Minibinder design against a Eubacteriales hydrogenase maturation protease

The target is a hydrogenase maturation protease from Eubacteriales, or possibly one domain of it. The site is a patch of surface loops, approached by a 63-residue minibinder with three helices. Nothing here comes from experiment: both the structures and the effects on binding are computational predictions.

Target sequence: MQKIVVLGVGNILLQDEGVGIHVIQALQKMSLPENVDVIEGGTAGLELLPLIEDYSHMIVVDAVNAGEKPGTLFRFKPDDVTGFPGNIETSVHQLGLLEVLQMGKLIGKLPDTVIIAVQPKSFDWGMELTPELQAKMPQIIDLVFKEIEKINK

Starting binder sequence: SRPVEDRLREVLRGHSPEEKRRIQRDFREFLRRHGLRSEELSFEEFREALAAFFDYMEEEGKL

The two are predicted to dock like this:
């Protein structure tokens, strides 16, 4: 049986920068297949590798500023994008995630990874998503379940 | 001491949008005086820095 981890990253104190964490918290309240674990990754970097290396598949949820309309959804694999797209302002959690992807790939311990990202509206102080991103939560969660279904087929 | 998340909620509830922007600017200046930038902090470092900032502001009578 495939072992799947859903990893949410970001800073939950900075509105939309916490969207990955909000998704994980929502998933924790739902019924998940037994082969699926969820992890709040925060902005931890390489210390995530021991936690994820024994999974066959990883689904990452994050906010990515790609200059699109707030709430725009993206789905990509690390190899589809050399680094992160566009002129994205890099934060520590994105640098940490990049380190995990690069090191995991180098040492052959990276799960087969897909990234589900959403364009943020605001990174101001706040523990709630902007209305724009809150409205997208059902769609983000649906994408996560669709990825799980693809893996479990 | 109280979790920084609860302290942040109080600041967000108790201030106008203009005051919240000022307090956020004050936090960035607080970090800068210590050689730090918010975007360079891990989540745990951000939480610690925010708690220290709130302690400082309370000691100075600014919150």
């Amino acid at each position: 049986m495939q072992k799947i981890v859903v990893l949410g990253v970001g800073n939950i104190l900075l509105q939309d920068e916490g969207v990955g964490i909000h998704v994980i918290q929502a998933l924790q309240k739902m019924s998940l297949p037994e082969n699926v674990d969820v992890i709040e990754g925060g902005t931890a970097g390489l210390e995530l590798l021991p936690l994820i290396e024994d999974y066959s598949h990883m689904i990452v949820v994050d906010a990515v500023n790609a200059g699109e309309k707030p709430g725009t959804l993206f789905r990509f694999k690390p190899d589809d994008v050399t680094g992160f797209p566009g002129n994205i302002e890099t934060s520590v959690h994105q640098l940490g995630l990049l380190e995990v992807l690069q090191m995991g790939k180098l040492i052959g311990k990276l799960p087969d990874t897909v990234i589900i990202a959403v364009q943020p509206k605001s990174f101001d102080w706040g523990m709630e998503l902007t209305p724009e991103l809150q409205a997208k939560m059902p769609q983000i969660i649906d994408l996560v379940f669709k990825e799980i279904e693809k893996i479990n087929k | 001491s109280r979790p920084v998340e609860d302290r942040l909620r109080e600041v967000l509830r108790g201030h106008s949008p203009e005051e919240k922007r000022r307090i956020q600017r004050d936090f960035r200046e607080f970090l800068r005086r210590h050689g730090l930038r918010s975007e360079e902090l891990s989540f745990e470092e951000f939480r610690e820095a925010l708690a220290a900032f709130f302690d400082y502001m309370e000691e100075e009578g600014k919150l």

In the starting model, target W125 is surrounded by binder L8 and L12 from helix 1, I23, Q24 and F27 from helix 2, and L50, F53 and F54 from helix 3. Binder F43 and F46 cover the target loop from N11 to L14, while binder E5 and R9 lie against target M127. Each mutant carries one change to the parent sequence, meaning the best binder design at that point.

1. The binder with Q24M should bind about as avidly as the parent sequence. Q24, in helix 2, rests against target W125 and hydrogen-bonds to its backbone. The methionine side chain cannot make that bond, and the binder settles in a different pose, with M24 against target G45, L46, E99 and M103. The tie therefore says little about methionine at the original site, and Q24 stays.

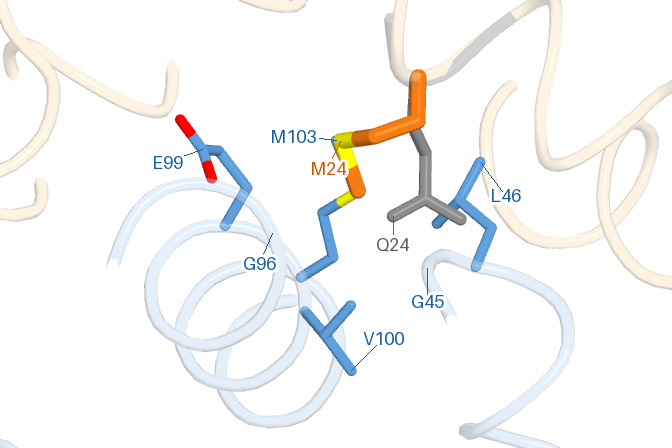
Q24M near target G45, L46, E99 and M103, with the old binder laid onto the new pose, the old side chain gray, the new one orange and target residues blue. Throughout, dashed lines are the polar contacts of just the one model drawn; only those that persist from model to model count as bonds in the text.

2. Once L41W is made, the binder is predicted to grip far more loosely than the parent sequence. L41 sits in a binder loop and only grazes target V92. With tryptophan there, no reliable pose emerges. So slight a contact does not explain the result, though the large ring may disturb the binder's own loop.

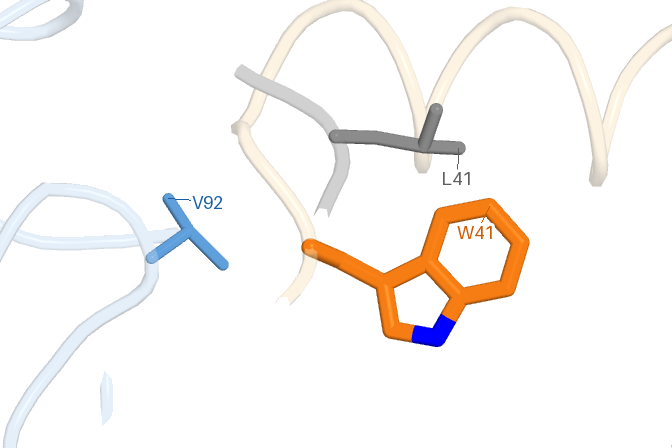
L41W beside target V92.

3. With F46T, predicted binding deteriorates sharply. F46, in helix 3, lays its ring on target L13 and L14, whereas the mutant cannot be placed with confidence. Threonine is probably too small and polar to cover these two leucines.

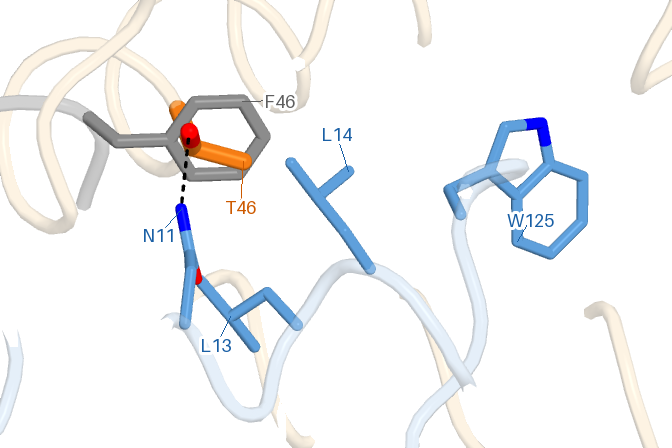
F46T with target N11, L13, L14 and W125.

4. The E5R mutant is modelled as a worse binder than the parent sequence. E5, in helix 1, touches target L13 and M127, while R5 meets target L106 and I107 in a different pose. The glutamate has no salt bridge to the target to lose, so any role for the charge reversal may be indirect.

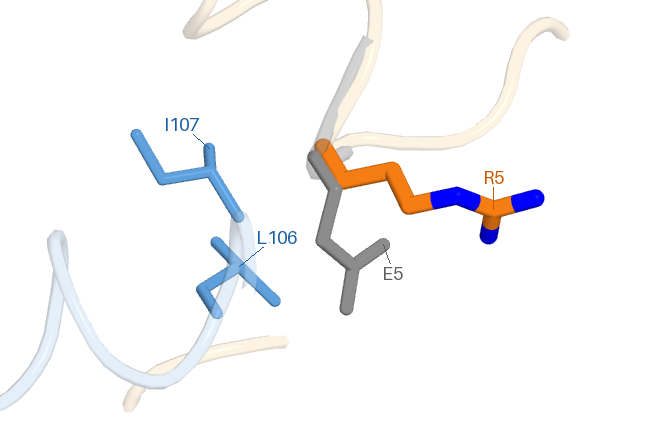
E5R near target L106 and I107, with the old binder laid onto the new pose.

5. F46L comes out as a heavy loser in predicted binding. Leucine keeps the position hydrophobic, yet the packing against target L13 and L14 gives way to an uncertain pose. Taken with F46T, this suggests that the loop needs the size or flat face of phenylalanine.

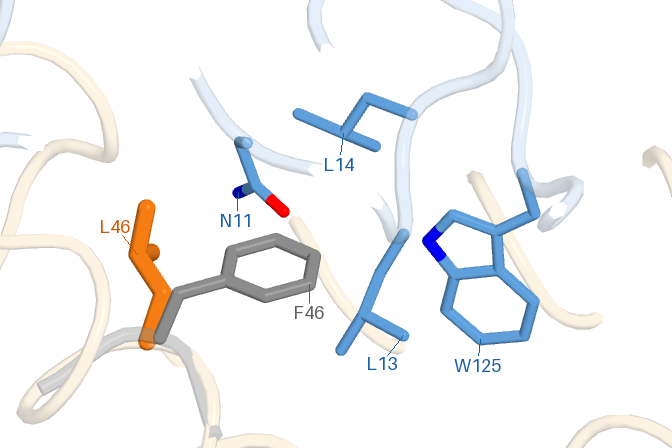
F46L laid onto the earlier design's pose, with target N11, L13, L14 and W125.

6. For E5H, the predicted binding outlook is negative. Histidine keeps the contact with target M127 but drops the one with L13. That loss may contribute, as may the removal of an acid near the start of helix 1, where negative charge tends to stabilize a helix. The latter would also fit E5R.

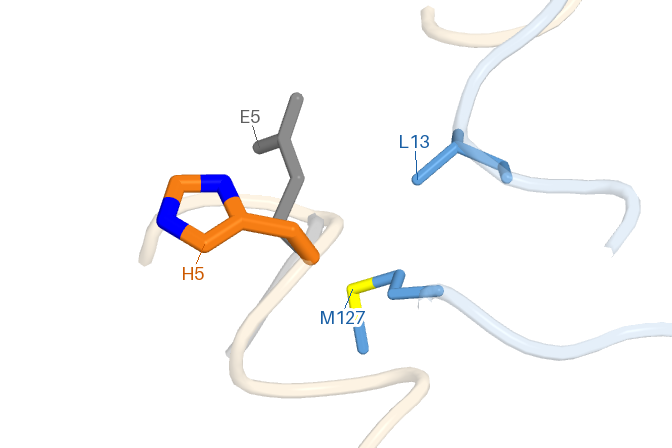
E5H beside target L13 and M127.

7. The binder with L41F is expected to bind much less avidly than the parent sequence. Leucine's glancing contact with target V92 is replaced by no dependable arrangement. Both aromatic replacements fare badly, which suggests that this binder loop has little room for a ring.

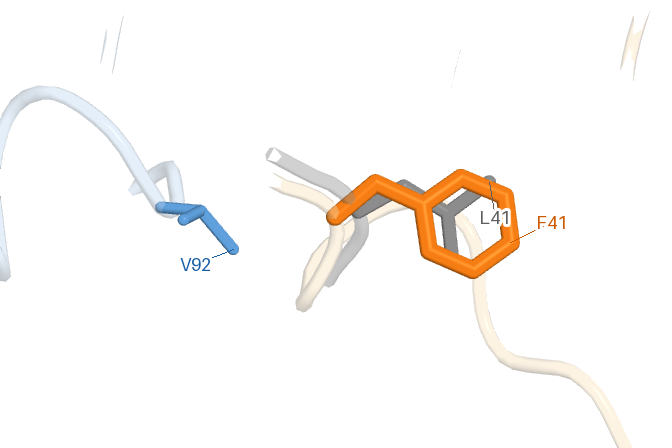
L41F laid onto the earlier design's pose, beside target V92.

8. Once K20R is made, the binder is predicted to grip more tightly, and the change enters the parent sequence. Neither lysine nor arginine holds a steady target contact from this helix 2 position. One turn along, however, binder Q24 gains a hydrogen bond to the backbone of target F123 and packing against D124. The benefit seems indirect, perhaps through better seating of helix 2 on that loop.

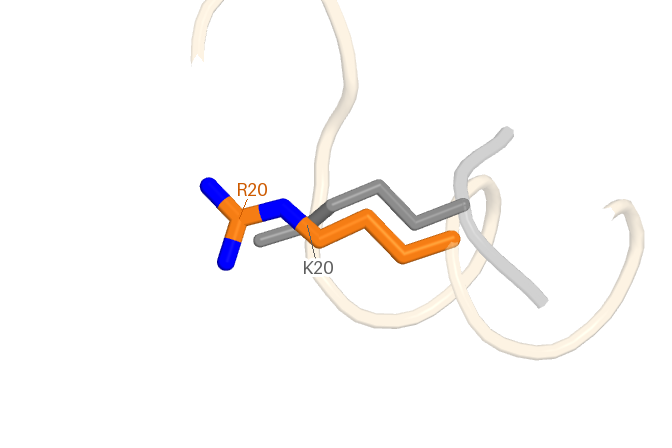
K20R, with no target residue close enough to be drawn.

9. With L8K, computed binding falls far below that of the parent sequence, which now carries R20. L8, in helix 1, spans target L13, W125 and M127, linking two loops of the site. The lysine mutant has no convincing pose, probably because burying a charge among these nonpolar side chains is costly.

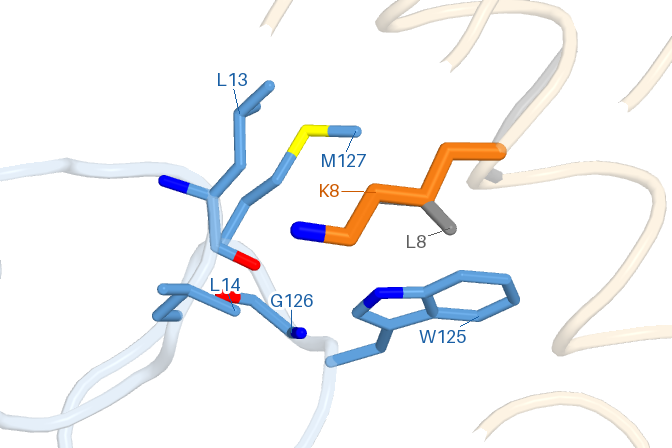
L8K laid onto the earlier design's pose, with target L13, L14, W125, G126 and M127.

10. The I23M mutant is modelled as a better binder, and M23 joins R20 in the parent sequence. Both side chains reach from helix 2 to target W125, so no new partner accounts for the gain. Methionine is flexible, unbranched and well suited to helices, and it may fit the tryptophan ring more closely.

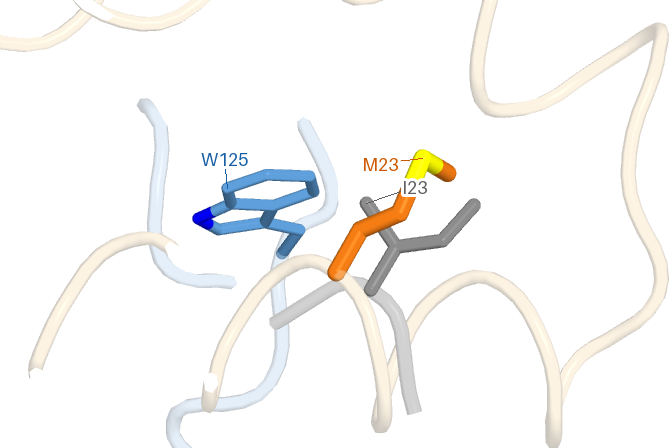
I23M against target W125.

11. F46T, now made alongside R20 and M23, loses heavily in predicted binding. F46 here touches target N11, L13 and L14; T46 still touches the leucines and hydrogen-bonds to N11. Elsewhere, binder R28 replaces R21 in a salt bridge to target D124, and binder S38 and R47 reach target L14 and L13, respectively. Binder L8 loses target L13, and Q24 loses its bond to target F123. The new contacts apparently cannot make up for these losses and the missing ring.

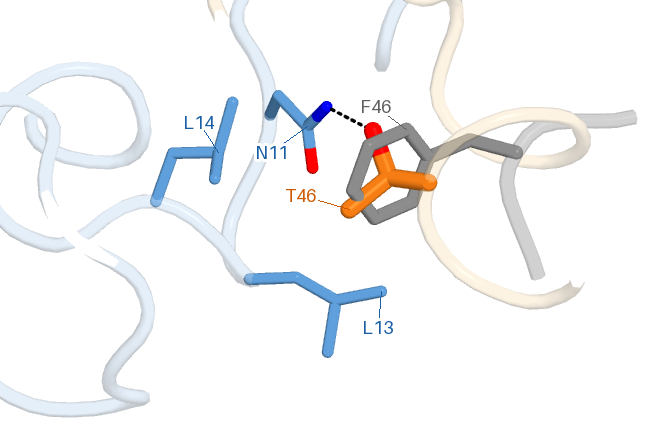
F46T with target N11, L13 and L14.

12. For L50I, the computed outlook is weaker binding than with the parent sequence. This helix 3 position contacts target W125 either way, but binder Q24 loses its hydrogen bond to the target F123 backbone. Branching closer to the main chain may shift the packing around the tryptophan enough to disturb that bond.

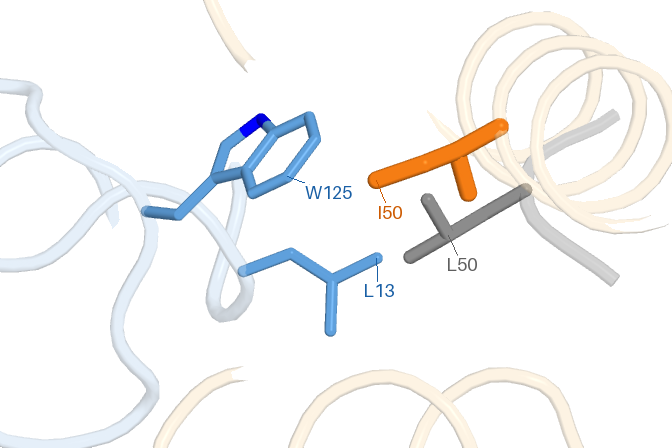
L50I with target L13 and W125.

13. The binder with Q24V is expected to bind far less avidly than the parent sequence. Q24 bonds to the backbone of target F123 and W125 and lies against D124 and W125. V24 instead meets target L46 and G96 in another pose. Both nonpolar replacements move the binder, suggesting that the glutamine amide helps set its position.

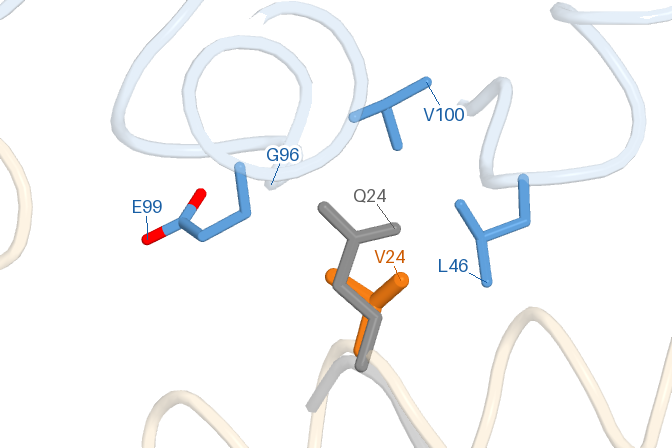
Q24V near target L46, G96, E99 and V100, with the old binder laid onto the new pose.

14. Once F54H is made, the modelled grip is much looser than that of the parent sequence. F54, in helix 3, forms part of the pocket around target W125, and with histidine the placement becomes unreliable. The smaller, more polar ring is probably a poor lining for this hydrophobic pocket.

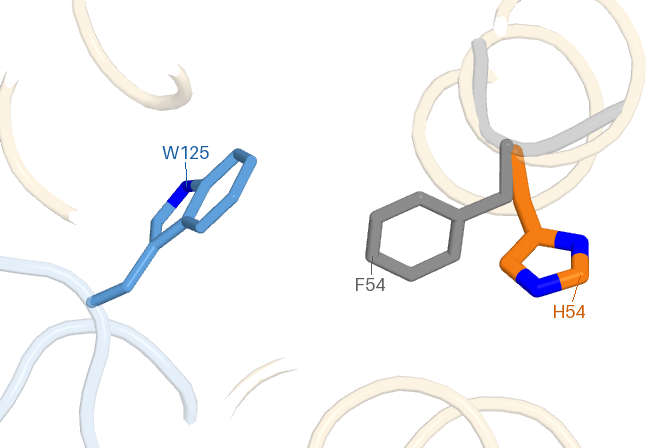
F54H laid onto the earlier design's pose, beside target W125.

15. With F46L in the parent sequence carrying R20 and M23, predicted binding deteriorates steeply. Phenylalanine covers target N11, L13 and L14, while leucine again yields no trustworthy pose. The changes in helix 2 do not appear to relax the preference for a ring here.

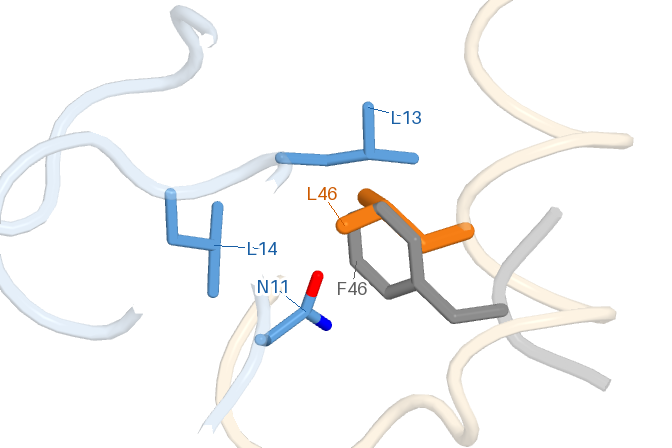
F46L with target N11, L13 and L14.

16. The F54P mutant is modelled as a far worse binder than the parent sequence. It removes a ring that contacts target W125, and no well-defined complex results. Proline also lacks a backbone amide hydrogen, so it may distort helix 3 as well as leave a gap in the pocket.

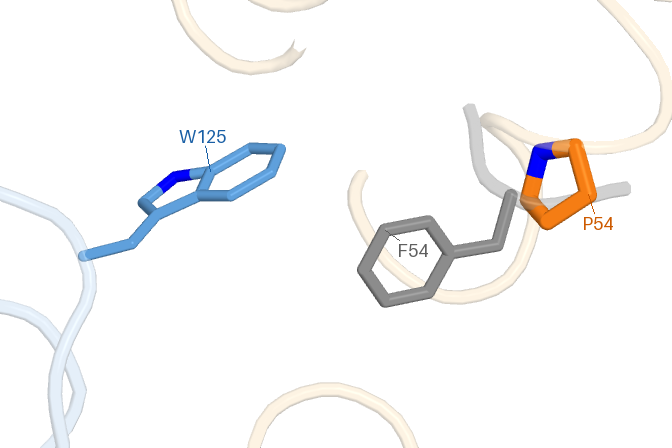
F54P laid onto the earlier design's pose, beside target W125.

17. F27L counts as a large loss in predicted binding. F27 meets target W125 from helix 2, and the leucine mutant cannot be positioned reliably. As at binder position 46, a smaller aliphatic side chain seems unable to replace the broad aromatic surface.

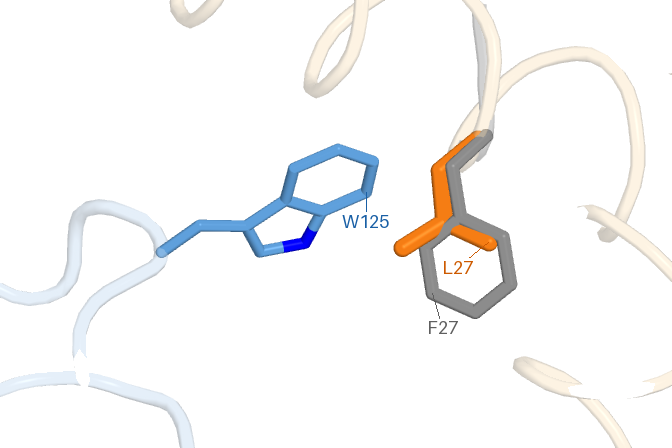
F27L laid onto the earlier design's pose, beside target W125.

18. For R20I, the predicted binding outlook is strongly negative. R20 only brushes target W125, whereas isoleucine packs against it. Meanwhile binder V11 loses target W125, binder F46 loses target N11, and the salt bridge from binder R21 to target D124 disappears. The added hydrophobic contact may come at the cost of the wider fit.

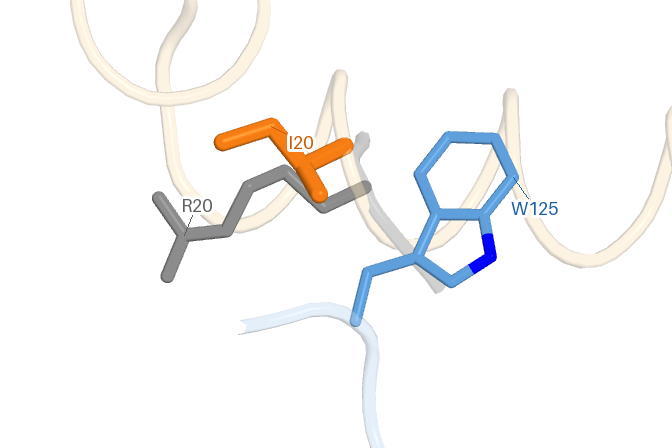
R20I beside target W125.

19. The binder with L12K is expected to bind less avidly than the parent sequence. L12, in helix 1, lies against target W125 and G126, while lysine makes no lasting target contact. Its charged end probably favors solvent, leaving this side of the tryptophan less well covered.

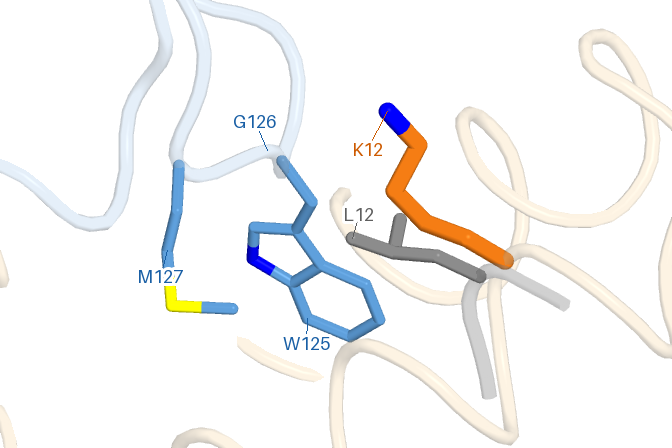
L12K with target W125, G126 and M127.

The best design overall carries K20R and I23M. It is predicted to bind far better than the starting binder, and its interface is modelled with confidence.

Final binder sequence: SRPVEDRLREVLRGHSPEERRRMQRDFREFLRRHGLRSEELSFEEFREALAAFFDYMEEEGKL

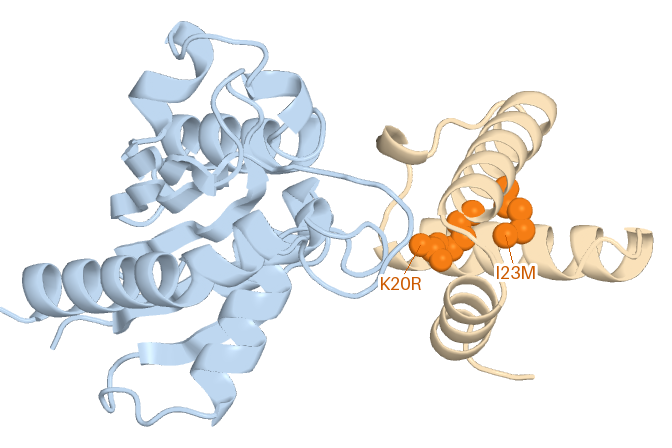
The whole final complex, with the target pale blue, the binder pale orange and the side chains that differ from the start as orange spheres.

The predictions favor a binder that encloses target W125 in a hydrophobic pocket, here built from L8, V11, L12, M23, F27, L50, F53 and F54. Among the side chains compared, they prefer phenylalanine at 27 and 54, leucine at 8, 12 and 50, and methionine at 23. A second patch, binder F43 and F46, covers target N11 to L14, with a strong preference for phenylalanine at 46. F43 also makes a backbone hydrogen bond to target T43, although F43, like binder R9, V11, R21 and F53, is not varied.

Around this core, the favored design has Q24 bonding to the backbone of target F123 and W125, R21 paired with target D124, and E5 and R9 against target M127. Arginine is preferred at binder position 20 despite little direct contact. The predictions argue against lysine or histidine in the pocket, smaller replacements for the tested phenylalanines, proline at 54, β-branched residues at 20, 24 and 50, and aromatic rings at loop position 41. For this target, they favor a close fit around W125 that preserves both the backbone hydrogen bonds and the aromatic cover over target L13 and L14.